A lysine stood out on a strand of the host attachment protein from Beijerinckiaceae, a positive charge amid isoleucine, valines and glutamates. This protein was the target for a nanobody, which was edited in successive designs, each made from the best design so far. Structures and effects on binding alike were a prediction model's presumably sensible guesses, and none was measured.

The target, possibly one domain of the protein, had this sequence: MHTRVRNRDWMVVCDDRKAIILENEGDAEYPILAVREVMEHASLANRDLDSDKPGRVWESATTARSAIEPADHHDLDEQSFLSDVAERLDALLAASRLQHLIMVAPPRALGVLRKLYSPALRSAIRAEVDQDLVKAPVGELEGKFAVR

The starting nanobody was: QVQLVESGGGLVQAGGSLRLSCAASGNTFSTVLVGWYRQTPGSQRELVATIFFDGDGYAGNTNYVDSVKGRFTISGDNAKNTVYLQMSSLKPEDTAVYYCNLENLAARNPDENDYWGQGTQVTVSS

Folding the sequences together gives this model.
């Protein structure tokens, strides 16, 4: 099913480190997605995440962190960032800056977000799209969510 | 075309202050994310701070890495197409080459998504 963005719908495109919050100033046939806010989790937003070096984790050990990096530490960082995103959206709803939105995120991030939605935010979400589009240009997003 | 020129780096004693500037030419700050990154030899570039500019070119929200919160402030000056990083309470750990990055959030061509400056050295002596 092809998700459409309607006039004045908001769109949140996020993953575990970055969230781009947009508003459609156009309509469903010709979306015009205006970026309103960008949130980043700076401790996870380093440009080193595309490294192809297997088996060596010296960089995580040489940061100003403890000597051992357990797996559930990533879950807590991700949950904290996505909680901040959900809180920001609640603030925008409470201020009547948005009324409806489409949530776009990878399946793992959606799973975390669903546990964090307030009733108001859950009611405002028109659709969820389980794709990683944080790096997509706005023109690509407009094409993906236009009618046809 | 967008060119980014960083300035304001130098040598400073621990506890001191520096103000970095990133001047953009060939474009206005409209629907862009501008950031400061830093890199030490043998490491990948680390995000330091970002500032968002909306479609009208006004500064929006900012983000900081935890290690610089309360010490560094990112800001912009629309009239000069310039983004600043005010660095205070500098520590030897802040020693790095600082790079300005501009991400064009409205780019139609992937080759025009990202622009980087040449970098400016910041050295904090103990």
């Amino acid at each position: 099913m092809h998700t459409r963005v309607r006039n004045r719908d908001w769109m949140v495109v996020c993953d575990d480190r970055k969230a781009i919050i947009l508003e459609n100033e156009g309509d469903a046939e010709y979306p015009i997605l205006a970026v309103r806010e960008v949130m980043e989790h700076a401790s996870l937003a380093n440009r080193d995440l595309d490294s192809d070096k297997p088996g060596r984790v010296w960089e995580s050990a040489t940061t100003a962190r403890s000597a051992i990096e357990p797996a559930d530490h990533h879950d807590l960082d991700e949950q904290s960032f996505l909680s901040d995103v959900a809180e920001r959206l609640d603030a925008l709803l409470a201020a009547s800056r948005l009324q409806h939105l489409i949530m776009v995120a990878p399946p793992r991030a959606l799973g975390v977000l669903r546990k964090l939605y307030s009733p108001a935010l859950r009611s405002a979400i028109r659709a969820e799209v389980d794709q990683d589009l944080v790096k997509a240009p706005v023109g690509e997003l407009e094409g993906k969510f236009a009618v046809r | 075309q967008v060119q980014l020129v960083e300035s304001g780096g130098g040598l400073v004693q621990a506890g001191g202050s520096l103000r970095l500037s990133c001047a953009a030419s060939g474009n206005t700050f409209s629907t862009v994310l501008v950031g400061w990154y830093r890199q030490t030899p043998g490491s990948q570039r680390e995000l330091v701070a970002t500032i968002f500019f909306d479609g009208d070119g006004y500064a929006g929200n900012t983000n900081y890495v935890d290690s610089v919160k309360g010490r560094f402030t990112i800001s912009g000056d629309n009239a000069k197409n310039t983004v600043y990083l005010q660095m205070s309470s500098l520590k030897p750990e802040d020693t790095a080459v600082y790079y300005c990055n501009l991400e064009n959030l409205a780019a139609r061509n992937p080759d025009e998504n990202d622009y980087w400056g040449q970098g400016t050295q910041v050295t904090v002596s103990s």

Residues were numbered sequentially along each chain, not by an antibody scheme, and all edits were to the binder.

The first design made N101D and L105R in CDR3, where no contacts could be assigned because the starting nanobody had no reliable placement on the target. It ranked lower. It too remained unplaced, so contacts offered no explanation.

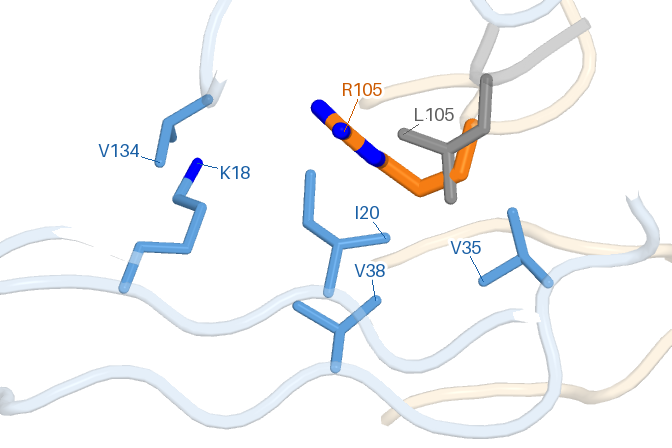
L105R is shown with target Lys18, Ile20 and Val35, the old side chain in gray, the new in orange and the target's residues in blue. Only one of the repeated predictions is pictured each time, with dashes for its possible hydrogen bonds; the description keeps to bonds found in a majority of the models.

R108I and N109S changed two other CDR3 residues of the unplaced nanobody. This was a better predicted binder, and both edits were carried forward. A defined interface appeared, yet neither new residue touched the target steadily, suggesting an indirect effect, perhaps through loop shape or charge.

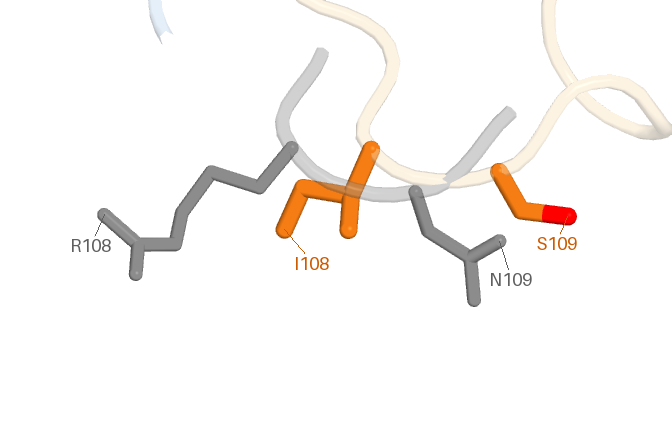
R108I and N109S are shown, with no target residue near enough to draw.

The next design combined F52L, E103Y and A107I. Phe52 in CDR2 had rested against target Val35, Arg36 and Val38; in CDR3, Glu103 had formed a salt bridge with target Lys18, and Ala107 had grazed target Pro137. The predicted loss was large. No dependable placement survived, possibly because the charge pair and aromatic packing went together.

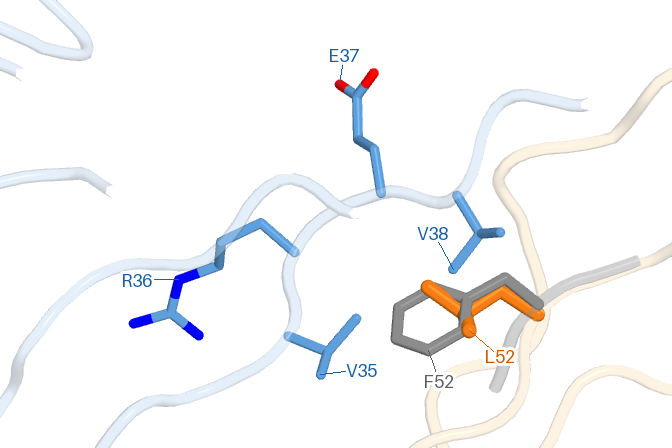
F52L is overlaid on the earlier pose, beside target Val35 through Val38.

L33R put a charge where Leu33 of CDR1 had touched target Val38, while E103D shortened the acid paired with target Lys18. The design ranked far lower, and its position became uncertain. Arginine may have suited the valine poorly, or aspartate may have fallen short of the lysine.

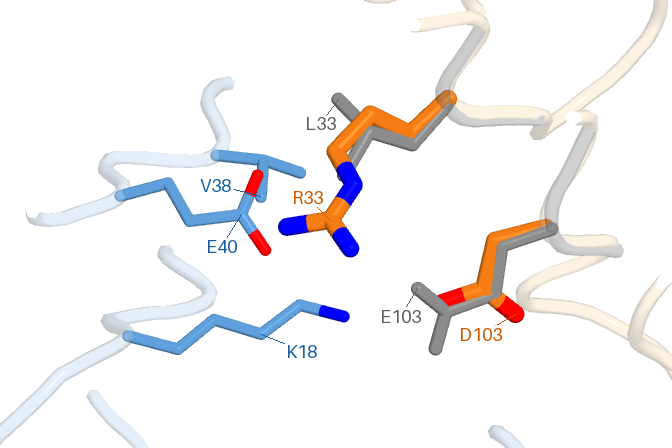
L33R and E103D are overlaid on the earlier pose, with target Lys18, Val38 and Glu40.

T31A and F52L trimmed a CDR1 threonine that had brushed target Val35 and the ring lying across target Val35, Arg36 and Val38. Together they were predicted to diminish binding. The nanobody lacked a settled position, perhaps because it covered less of that strand.

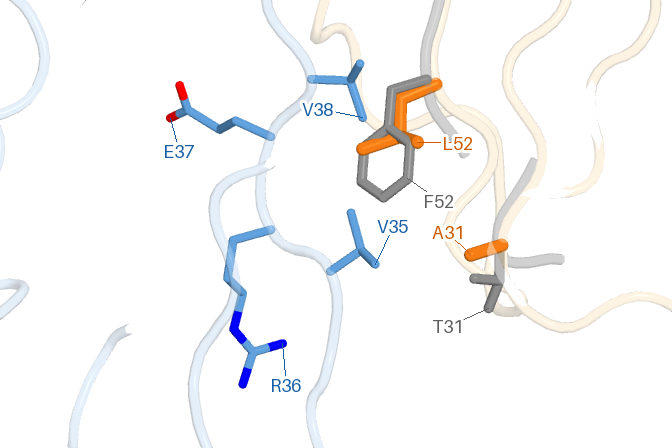
F52L and T31A are overlaid on the earlier pose, along target Val35 through Val38.

F52Y, E103L and L105F altered that same ring, the partner of target Lys18, and Leu105, which had touched target Val35 and shared a backbone hydrogen bond with target Val138. The result was a far poorer predicted binder, with no trustworthy placement. Losing the salt bridge was one plausible cause among several.

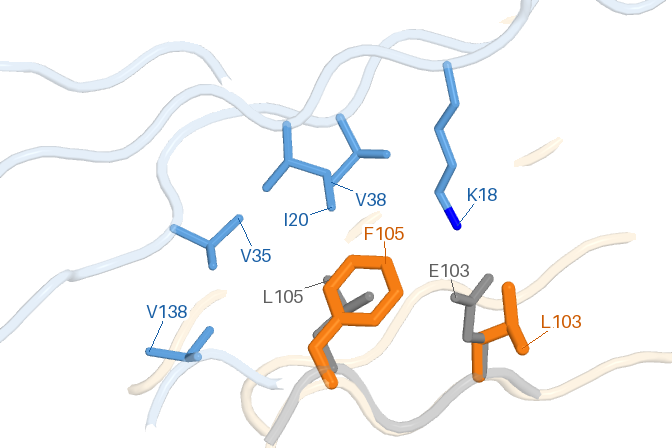
L105F and E103L are overlaid on the earlier pose, near target Lys18, Val35 and Val138.

T50S and N113Y followed. Thr50 in CDR2 had only skimmed target Glu40, and Asn113 in CDR3 had no lasting contact. The design ranked far higher and became the best design so far. In a shifted pose, Ser50 hydrogen-bonded to target Glu40 and Tyr113 lay against target Pro137, while the binder's Thr31 and Leu33 gained packing with target Val35 and Glu40, respectively. A small hydroxyl suits a carboxylate and aromatic rings stack well on proline, so either edit or both could have helped.

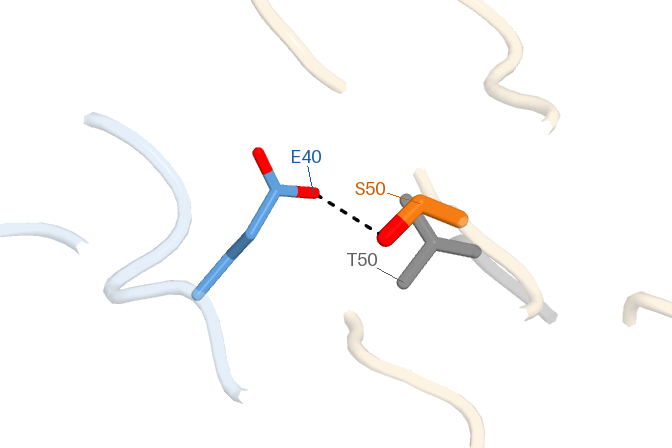
T50S is shown beside target Glu40.

Y58N in CDR2, with N104D and P110S in CDR3, replaced residues that had no consistent target contact. They were predicted to boost binding and were kept. Only Ser110 reached the target, lightly, at Pro137. The pose moved, however: Leu105 settled against target Val35, and Tyr113 added packing with target Lys135 and a hydrogen bond to the backbone of target Val134. The benefit may have come from reseating these neighbours.

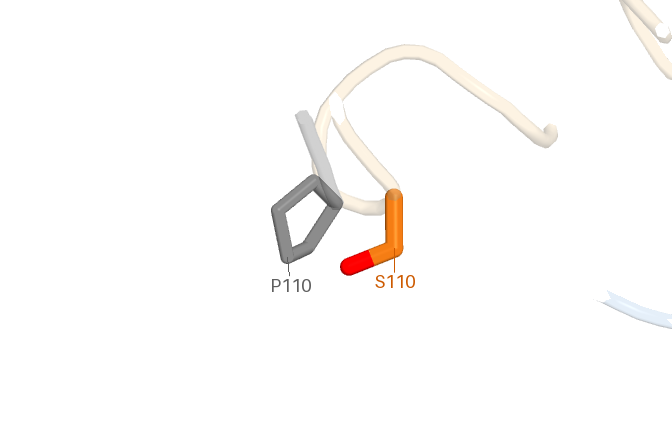
P110S is shown with the old binder overlaid on the new pose and no target residue near enough to draw.

E103W and A107L enlarged the residues that had paired with target Lys18 and grazed target Pro137. A large predicted loss followed. Trp103 lay against target Lys18 and Ile20, and Leu107 still scarcely reached the proline. As the binder shifted, its Tyr37 hydrogen-bonded to target Glu40, but Leu105 left target Val35 and Tyr113 lost its hydrogen bond. Nonpolar bulk apparently made a poor substitute for the salt bridge.

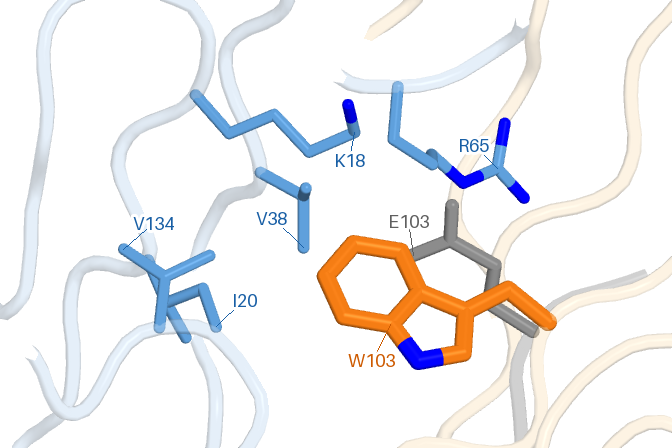
E103W is shown with target Lys18, Ile20, Val38, Arg65 and Val134.

F52Y added a hydroxyl to the ring now spanning target Val35 through Val38, and L105I reshaped the leucine that met target Val35 and Val138. This design ranked far lower. Tyr52 retained only target Val38, while Ile105 touched target Ile20 and Val35 without the backbone bond. Tyr113 also lost target Val134 and Pro137, suggesting that modest chemical changes had displaced the wider interface.

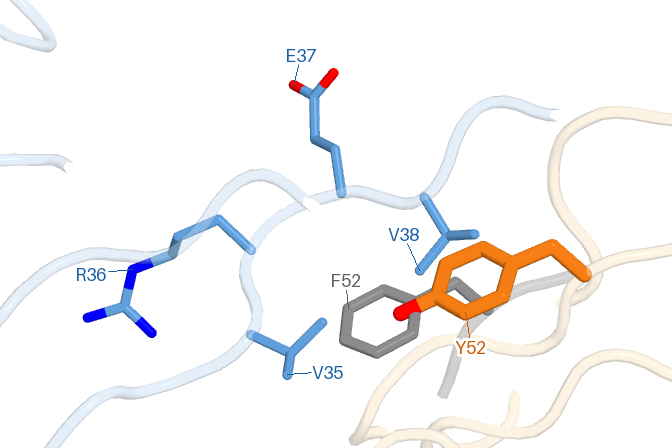
F52Y is shown against target Val35 through Val38.

L33I and F52L changed the leucine resting on target Val38 and Glu40 and, again, the ring along the strand. Predicted binding was essentially unchanged, and the edits were not kept. Ile33 preserved the leucine's contacts and Leu52 held target Val35, Glu37 and Val38, although Thr31 slipped from the target. Similar hydrophobic residues seemed sufficient here, so the earlier losses involving F52L may have reflected its companion edits or the earlier interface.

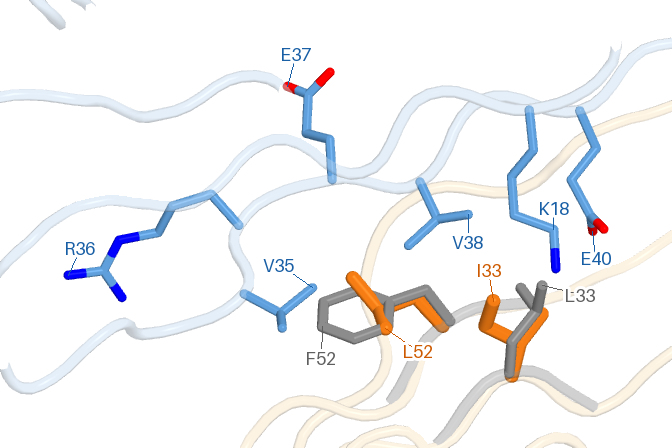
F52L and L33I are shown with target Val35 through Val38 and Glu40.

T31K, L33P and L105V replaced the threonine and leucine on target Val35 and the leucine on target Val38 and Glu40. They were predicted to diminish binding sharply. No clear placement remained; proline may have disturbed the binder's backbone, though the lysine or the shorter valine could also have contributed.

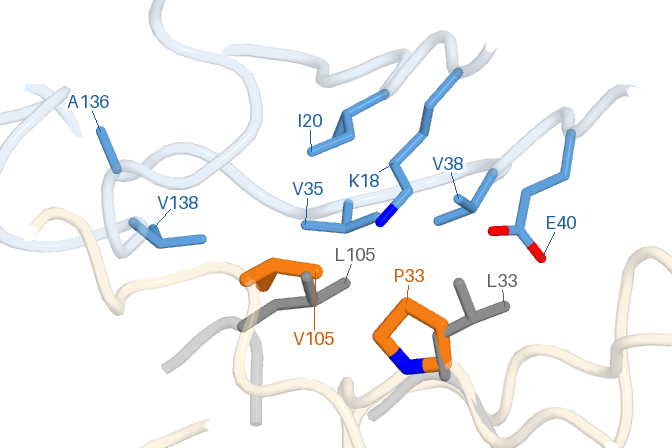
L105V and L33P are overlaid on the earlier pose, near target Val35, Val38, Glu40 and Val138.

S50P and L105M changed the serine bonded to target Glu40 and the leucine linking target Val35 and Val138. The design was a poorer predicted binder. Pro50 touched the glutamate but could donate no hydrogen bond, and Met105 moved onto target Ile20 and Val38. In the shifted pose, Ala107 took over the backbone bond to target Val138, while Leu33 lost target Glu40 and framework Asn61 lost target Glu37 and Val38. A looser hold on the strand was a likely cause.

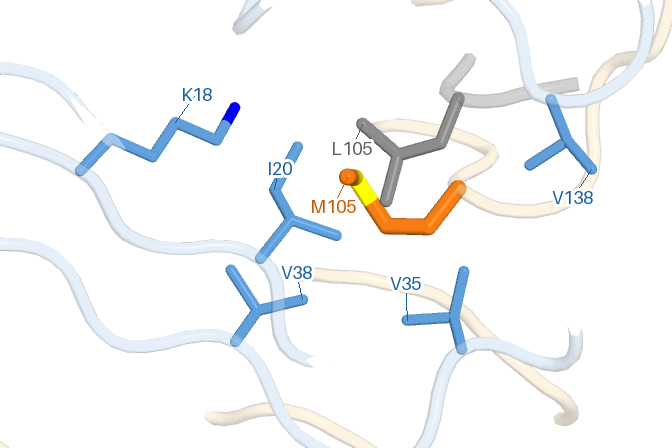
L105M is shown among target Ile20, Val35, Val38 and Val138.

L33Y and F52W introduced larger aromatics at positions that had covered target Val35 through Val38 and Glu40. The design ranked far lower and could not be placed reliably. The added bulk may have crowded the strand.

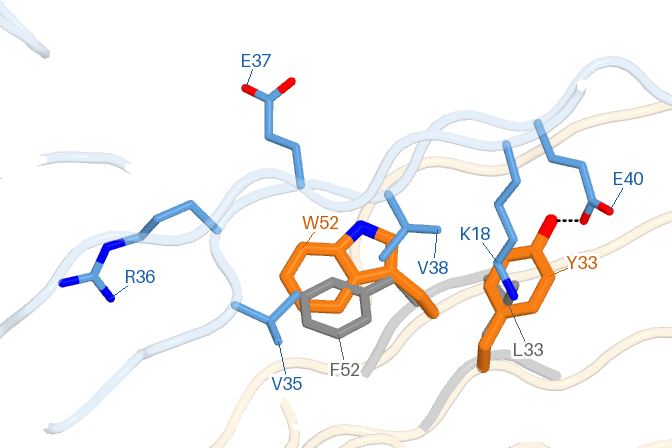
F52W and L33Y are shown with target Val35 through Val38 and Glu40.

L33F and A107N exchanged the leucine on target Val38 and Glu40 and the alanine at the edge of target Pro137. The predicted loss was large, with no convincing placement. As with tyrosine, a ring at binder position 33 may have been too big, although neither was tested alone.

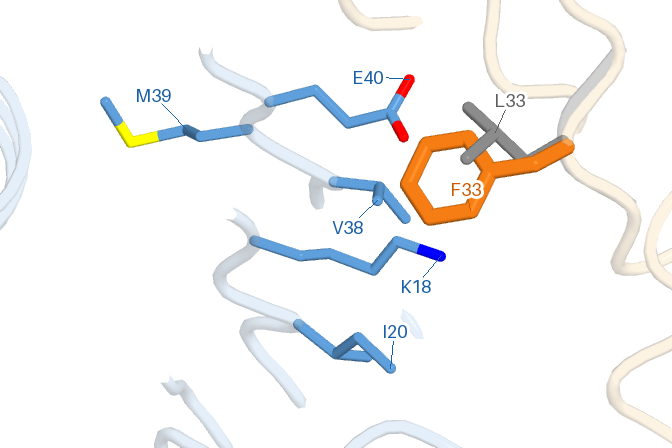
L33F is overlaid on the earlier pose, near target Lys18, Val38 and Glu40.

L33S and L105P replaced the leucines that had met target Val38 and Glu40, and target Val35 and Val138, respectively. This gave a far poorer predicted binder whose position was unresolved. Serine offered little hydrophobic surface, and proline may have disrupted the backbone pairing.

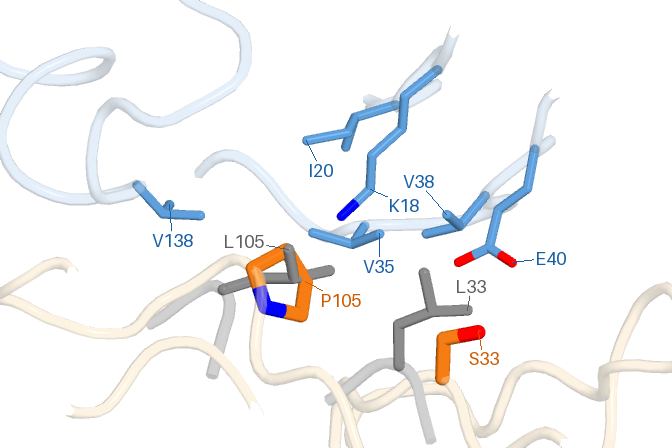
L105P and L33S are shown with target Val35, Val38, Glu40 and Val138.

T31S and Y113M altered the threonine on target Val35 and the tyrosine engaging target Val134, Lys135 and Pro137. The design ranked far lower. Ser31 made no sustained contact, and Met113 lay along target Lys135 through Pro137 without the hydrogen bond. The framework shifted toward target Arg47 and Asp48, and contacts with target Glu37, Val38 and Glu40 were lost. Either edit could have released the earlier pose.

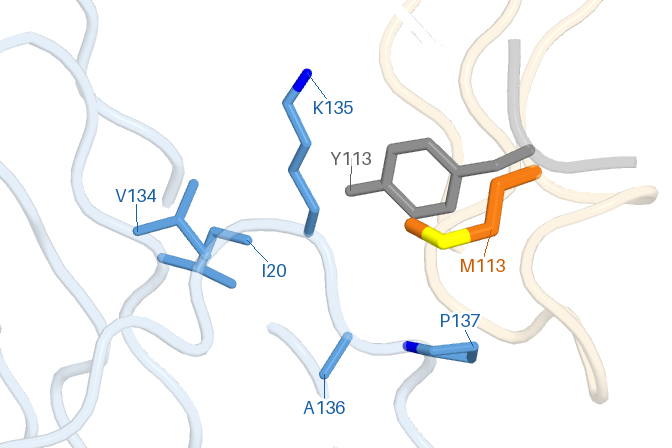
Y113M is shown with target Ile20 and Val134 through Pro137.

The best design overall carried T50S, Y58N, N104D, R108I, N109S, P110S and N113Y. It ranked far higher than the start, with a confidently predicted interface.

Its sequence was: QVQLVESGGGLVQAGGSLRLSCAASGNTFSTVLVGWYRQTPGSQRELVASIFFDGDGNAGNTNYVDSVKGRFTISGDNAKNTVYLQMSSLKPEDTAVYYCNLEDLAAISSDEYDYWGQGTQVTVSS

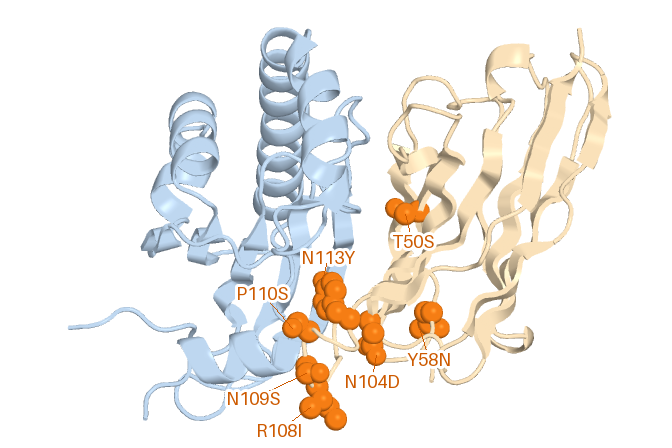
The final complex is shown with the target in pale blue, the binder in pale orange and side chains differing from the start as orange spheres.

The predictions favored a binder that covered the target's stretch from Val35 to Glu40 with moderately sized side chains: Thr31, Leu33, Phe52 and Leu105, with isoleucine at 33 and leucine at 52 tolerated together. Polar contacts framed this packing. Ser50 offered a hydroxyl to target Glu40, framework Asn61 and Asn63 bonded to the strand's backbone, and Glu103 paired with target Lys18 despite the like charge of target Glu40 nearby. On the adjoining target segment, the preferred arrangement joined the backbone of binder Leu105 to Val138 and set binder Tyr113 against Lys135 and Pro137, hydrogen-bonded to Val134. Loop edits with little direct contact also brought predicted gains.

Because edits always came in groups, each preference remained an inference. The changes to avoid, by these predictions, were replacing the binder's Glu103 or Leu105, enlarging its Phe52, giving up the hydrogen bonds at 50 or 113, and putting a charged, aromatic, small polar or proline residue at 33.